Q: What is the target, and where does the binder sit?

A: It is a cupin domain from Peptoniphilaceae. A nanobody covers several strands and adjoining loops, including an acidic patch. The structures and binding effects described here, however plausible, are computed rather than measured.

Q: The target sequence is: MKYSVKDTSAKAHNIYESDNQVVTHLNLKAGESIPSHNSDMSVVVVIYEGEIIFTEENKDYTIKAGDIITLKPNLSHSLKALEDSKLMVIKSDLK

The starting nanobody is: QVQLVESGGGSVQAGGSLRLSCAASGYTDSLNLFGWFRQAPGKEREGVAALSRDNGRTYYADSVKGRFTVSLDNAKNTVYLQMNSLKPEDTALYYCAADPLFTIRPLAVSSYNYWGQGTQVTVSA

Backbone model:
């Protein structure tokens, strides 16, 4: 099945959900942030537009199109957009 | 900082109603999942209701379906839990919770990163 990004003013919206996965689109304007949080699922972050600072615990990563971040469950992280940015957050409940 | 402050708890007789409120502050436009949880003495904290900001979808524990309604007022950054037809077994400390992102388990404690301090609800027979 094909799923597409919705035309919405929301910073985050759910693109796809199943029994063991959720895919969230983030549309962040320059300077916007997602506050520190962790997930009980494995996470892959795929940025395809713009540039963000991704902070994992005590490490910062500047990421842009072509980069991904992977996180094991329960690792705290946050995001801050350096410019208008678009990314996918894929959470998976890996067995 | 994300802060969640519950209010509206109290004592009511069985069959009565209460409306709980949870005022959110700090990063409020970054919070996308909201939940209500409860903990009775000697029991584990359990999910009661949840709401996804994305599409307004709501989730309820079987024990409260048809009696409780969760809603969100975006202008006030306030989440509500309308509790009708209250029963003595609804007696518990009720917590508001929030998370920046979505989950496959909206009624699980492990899905929420931010929590309020709780408001007591007591339902007399």

How do they meet?

A: Numbering runs sequentially along each chain, without an antibody scheme. CDR1 lies by target K11 and P35, CDR2 by H13 and N14, and CDR3 stretches from H37 and K91 to the acidic D40 and D93. This design is the first template, the best so far, on which substitutions are made.

Q: Suppose S30Y/F102D/R105H/N113S were introduced into the binder. What would happen?

A: Binding would probably weaken greatly. No reliable pose emerges. In the template, S30 hydrogen-bonds to target K11 and S33, F102 lies against A12 through N14, R105 pairs with D40 and D93, and N113 touches H37. Any of these may matter.

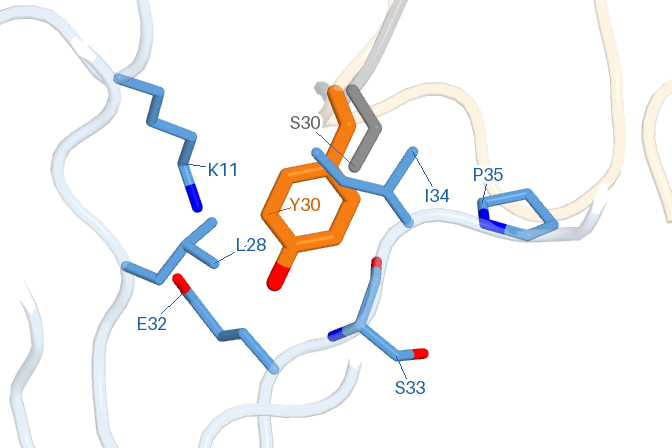
S30Y near target K11, S33 and P35, with the old side chain gray, the new one orange and target residues blue. Each close-up shows one of several predicted models, with close polar atoms joined by dashes; some don't hold up in repeat predictions, and the text doesn't count them.

Q: Give a verdict on D54N/S110K: tighter, looser or the same?

A: Looser, by prediction. In CDR2, N54 loses the hydrogen bond to target N14's backbone. In CDR3, K110 trades serine's hydrogen bond to target D40 for a glancing touch, despite their opposite charges.

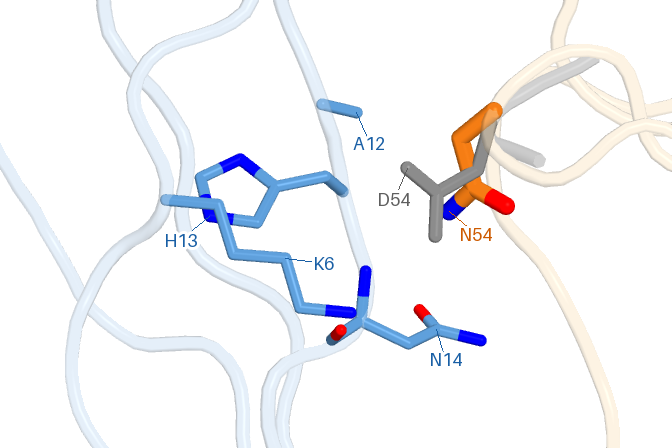
D54N near target H13 and N14.

Q: Does N32Y/P100I/F102N/I104K tend to improve or spoil binding?

A: It is predicted to spoil it badly, leaving no dependable pose. Binder N32 only grazes target A12, but P100 rests on I34, P35 and H37, and I104 on M41 and its neighbours. Making both F102 and I104 polar may remove too much nonpolar packing.

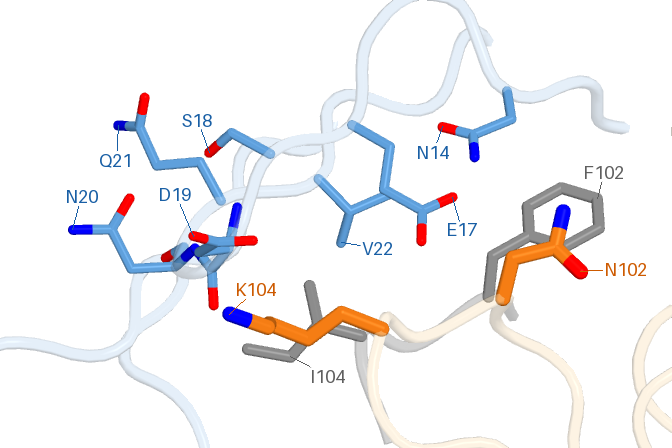
I104K and F102N laid onto the template's pose, near target N14, N20 and Q21.

Q: Does binding survive T103V intact?

A: No, it is predicted to weaken sharply. This CDR3 residue swaps a hydroxyl for a methyl and brushes target V22 and K91 instead of E17 and M41, while binder I104 leaves D93. Such small shifts hardly explain the loss.

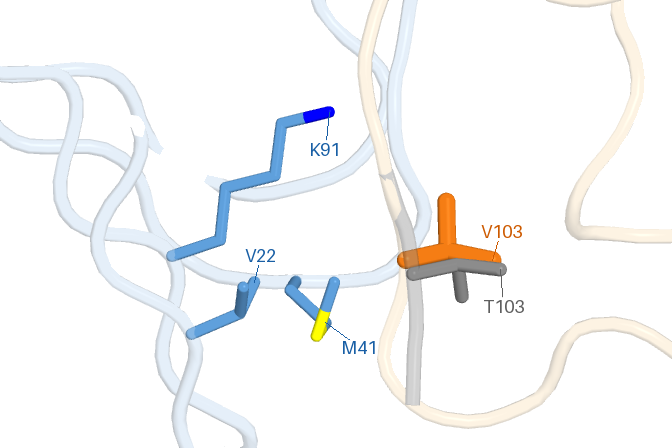
T103V near target V22, M41 and K91.

Q: What would happen with D54K/L101H?

A: Binding would probably fall steeply, and the pose becomes uncertain. Lysine reverses the charge beside target H13, and histidine puts a polar ring where leucine meets target H37 and K91. Either could be responsible.

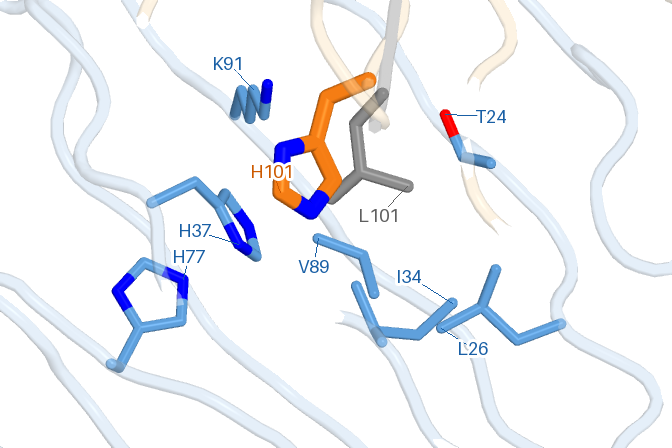
L101H laid onto the template's pose, near target L26, H37 and K91.

Q: Is Y27W/I104K/R105N/S110N tighter or looser?

A: Much looser in the prediction, with no trustworthy pose. The mutant enlarges the ring on target P35, charges a nonpolar contact with M41, and replaces both partners of D40. Losing arginine's salt bridges is one plausible cause.

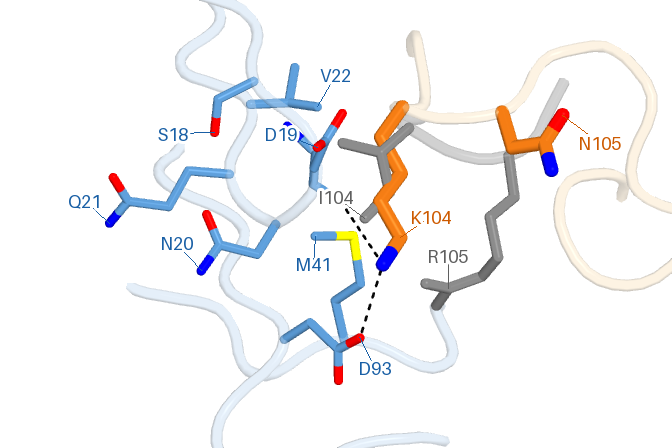
I104K and R105N near target N20, M41 and D93.

Q: Does D54Q help or harm?

A: It is expected to harm binding greatly. Glutamine keeps the hydrogen bond to target N14, but binder F102 loses A12 and T24, and I104 loses D93. The longer side chain may disturb CDR3's seating.

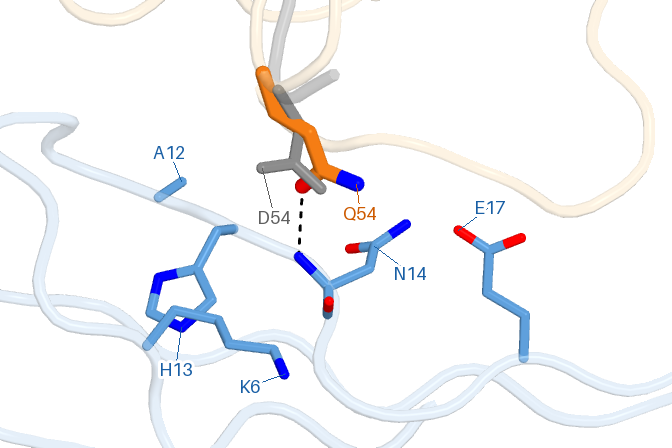
D54Q near target H13 and N14.

Q: Does binding withstand T103M/N113L?

A: No, predicted binding drops heavily, without a credible pose. Methionine adds bulk near target E17 and M41, and leucine lacks the amide of N113, which hydrogen-bonds to target N38's backbone. Their effects cannot be separated.

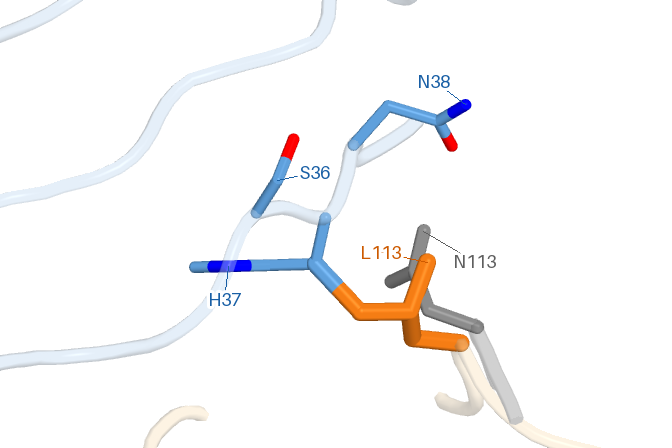
N113L near target H37 and N38.

Q: Suppose P106R were introduced. What then?

A: Binding would likely improve. This CDR3 proline has no lasting contact, whereas arginine forms a salt bridge with target E17. Binder L101 also gains L26 and I104 gains E17, though D29 loses its salt bridge to K11. Reaching an unpaired carboxylate probably helps, and this mutant becomes the template.

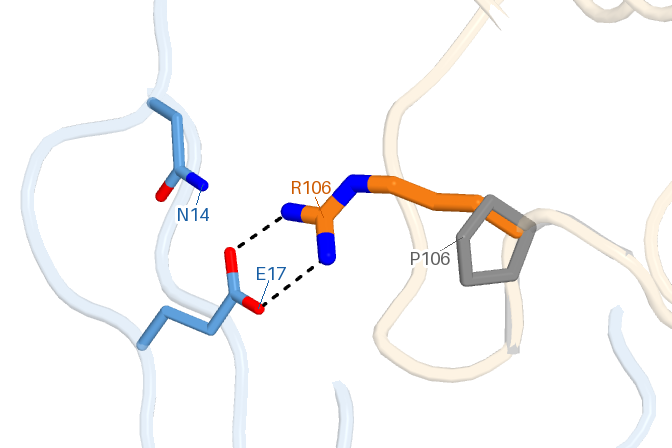
P106R near target N14 and E17.

Q: What is the verdict on R106V/S110K?

A: Looser, as modelled. K110 does form a salt bridge with target D40 here, but V106 gives up the one with E17, and binder I104 loses E17 too. The new pairing apparently cannot make up for that.

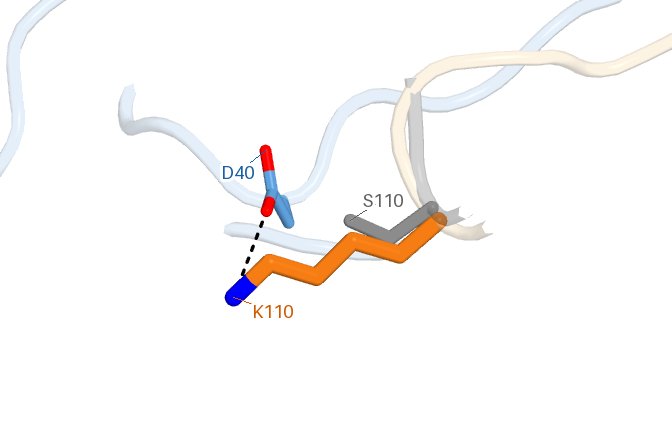
S110K beside target D40.

Q: Does L101W/F102L tend to improve or spoil binding?

A: It is predicted to spoil it severely. Tryptophan adds target L79, V89 and a hydrogen bond to H37, while L102 loses T24 and binder S30 loses its bond to K11. The added contacts don't explain the result, though the large ring might strain the fit.

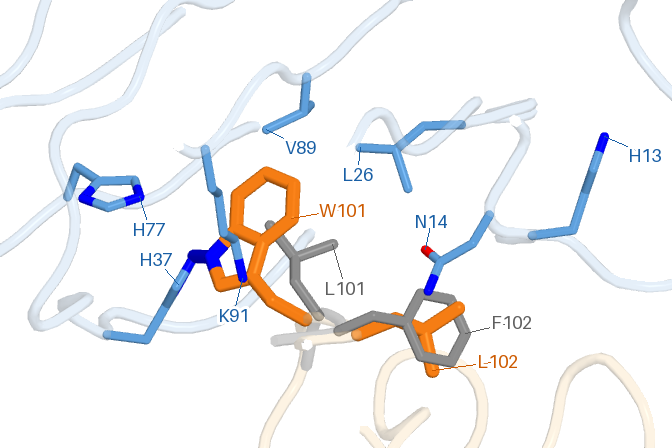
F102L and L101W near target N14, L26, H37 and V89.

Q: Does binding survive D54A intact?

A: No, a large loss is predicted. Alanine still touches target H13, but the hydrogen bond to N14 disappears, and binder I104 and S110 lose packing on M41 and D40. The template keeps its aspartate.

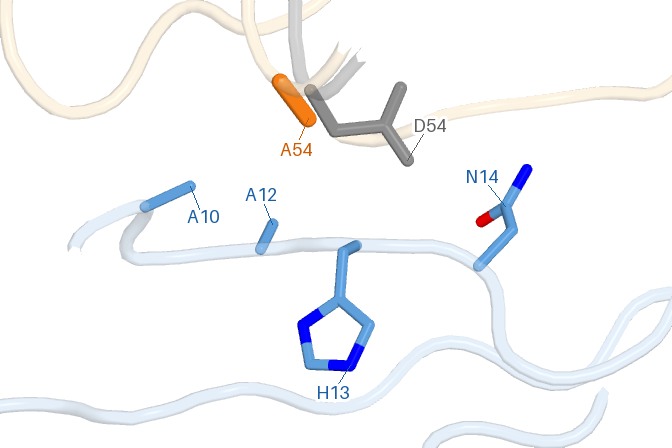
D54A near target H13 and N14.

Q: What would happen with D54A/F102G?

A: Binding would likely improve. Glycine gives up the ring's packing on target A12, H13, N14 and T24 but keeps the backbone hydrogen bond to K91. A54 now touches A12 and bonds backbone to backbone with N14. Since D54A alone fares badly, F102G makes the difference, perhaps by making room for CDR2 to settle against the strand. F102G alone is untested, and the pair enters the template.

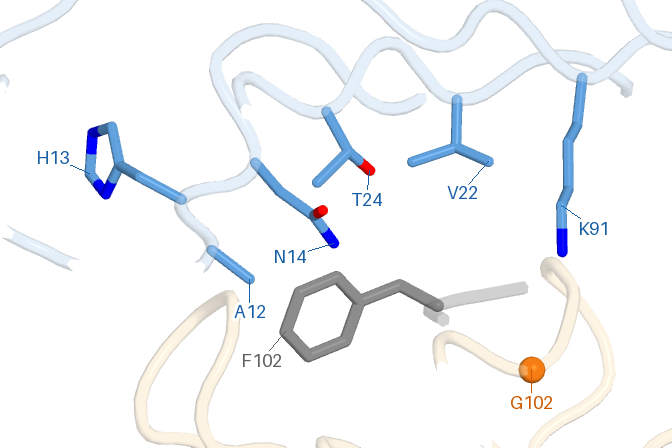
F102G near target A12, N14, T24 and K91.

Q: Tighter, looser or the same for N55D/Y114F?

A: Looser, the prediction says. In CDR2, N55 hydrogen-bonds to target E17, whereas aspartate shares E17's charge and loses contact. Binder A54's backbone bond goes too. In CDR3, F114 stays on target P35 but lacks the hydroxyl that bonds to S36.

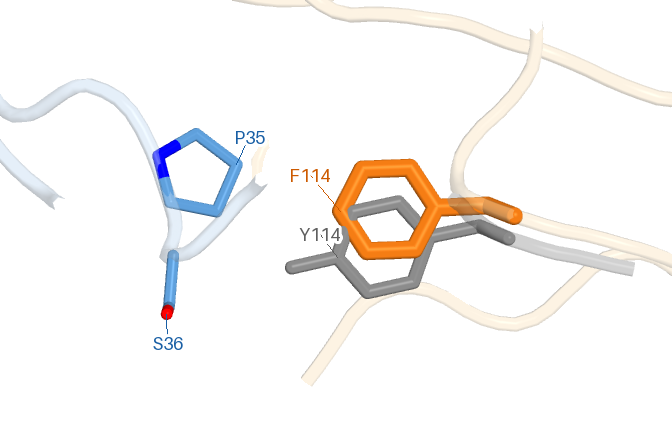
Y114F near target P35 and S36.

Q: Does D29Y/N32F/N55D/Y114F help or harm?

A: It is predicted to help. In CDR1, Y29 replaces a negative charge near target E32 with packing against it and a hydrogen bond to S33's backbone, while F32 covers K11 and A12. D55 touches N14, still near E17's like charge, and F114 stays on P35. Because N55D/Y114F loses ground without them, the CDR1 substitutions jointly earn the credit. All four join the template.

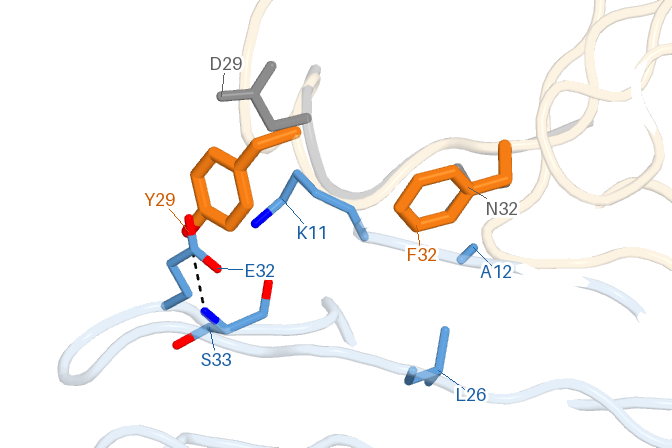
D29Y and N32F near target K11, A12, E32 and S33.

Q: Does binding hold up under D55G/F114L?

A: No, it is expected to weaken drastically, with no convincing pose. Glycine removes the side chain on target N14, and leucine removes the ring on P35. Aromatic rings often stack well on proline, so that loss may contribute.

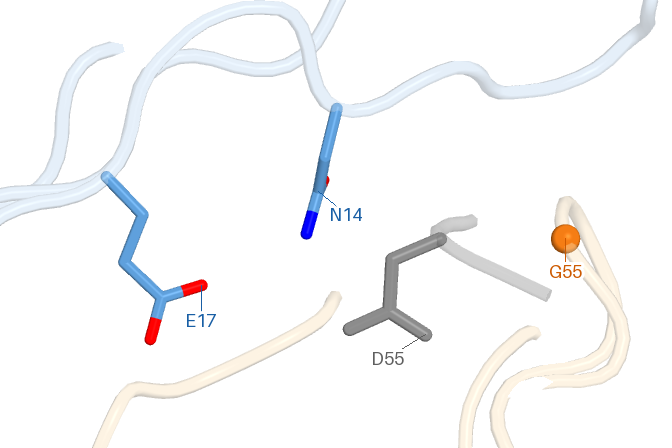
D55G laid onto the template's pose, near target N14 and E17.

Q: Suppose N113H/F114W were introduced. What follows?

A: Binding would probably weaken. Histidine keeps target H37 but loses the hydrogen bond to N38's backbone, and tryptophan finds nothing beyond P35. Binder S30 also loses its bond to S33. The extra bulk seems to buy nothing.

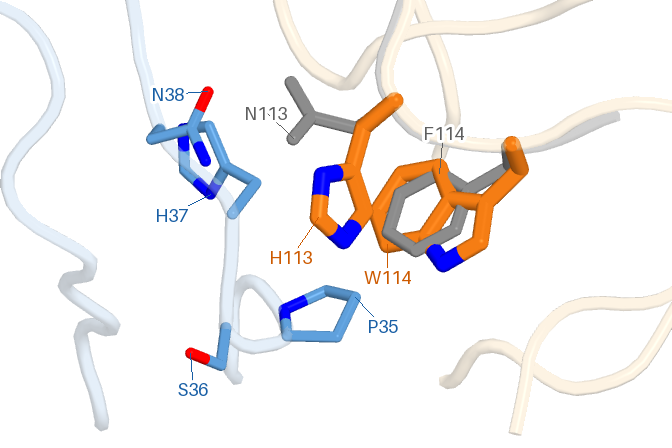
N113H and F114W near target P35, H37 and N38.

Q: And the verdict on F32N/P100L/G102F/I104T?

A: Far looser, by prediction. L100 adds target P35, but N32 merely skims A12, and T104 gives up isoleucine's packing on E17, N20, V22 and M41. F102 returns against N14 and A54's backbone bond vanishes, consistent with crowding, though no single cause is isolated.

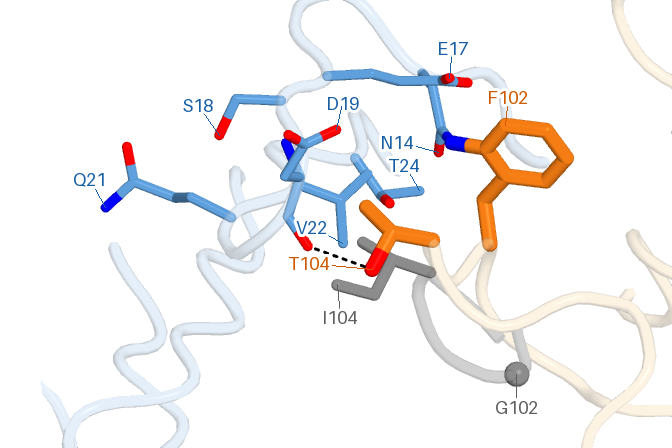
I104T and G102F near target N14, E17 and V22.

Q: Which design is best overall?

A: The one carrying D29Y/N32F/D54A/N55D/F102G/P106R/Y114F. It has a confidently modelled interface and is predicted to bind far better than the start.

Its sequence is: QVQLVESGGGSVQAGGSLRLSCAASGYTYSLFLFGWFRQAPGKEREGVAALSRADGRTYYADSVKGRFTVSLDNAKNTVYLQMNSLKPEDTALYYCAADPLGTIRRLAVSSYNFWGQGTQVTVSA

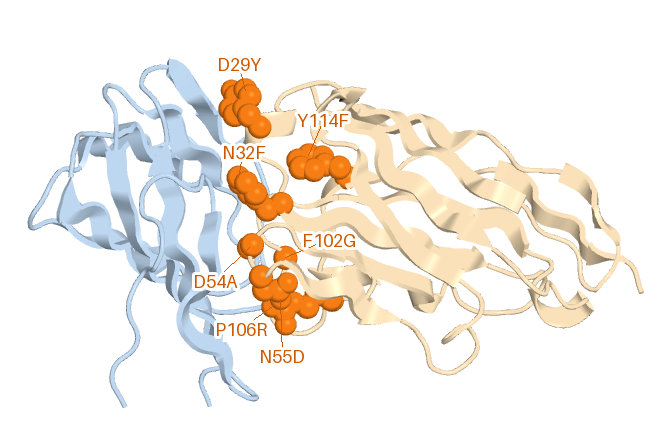
The final complex, target pale blue and binder pale orange, with side chains that differ from the start as orange spheres.

Q: What does this target want from a binder?

A: The predictions favor arginines at binder 105 and 106, facing target D40, D93 and E17, and aromatic rings at 29 and 32, against E32, K11 and A12. They favor alanine at 54 together with glycine at 102, allowing backbone hydrogen bonds to N14 and K91.

The best design also keeps nonpolar P100, L101 and I104 on the target's strands, rings at 27 and 114 on P35, and small hydrogen-bonding side chains at 30, 110 and 113, though these are only varied in combination. The predictions disfavor valine at 103, replacing D54 while F102 remains, and mutants that put polar residues at 101 or 104.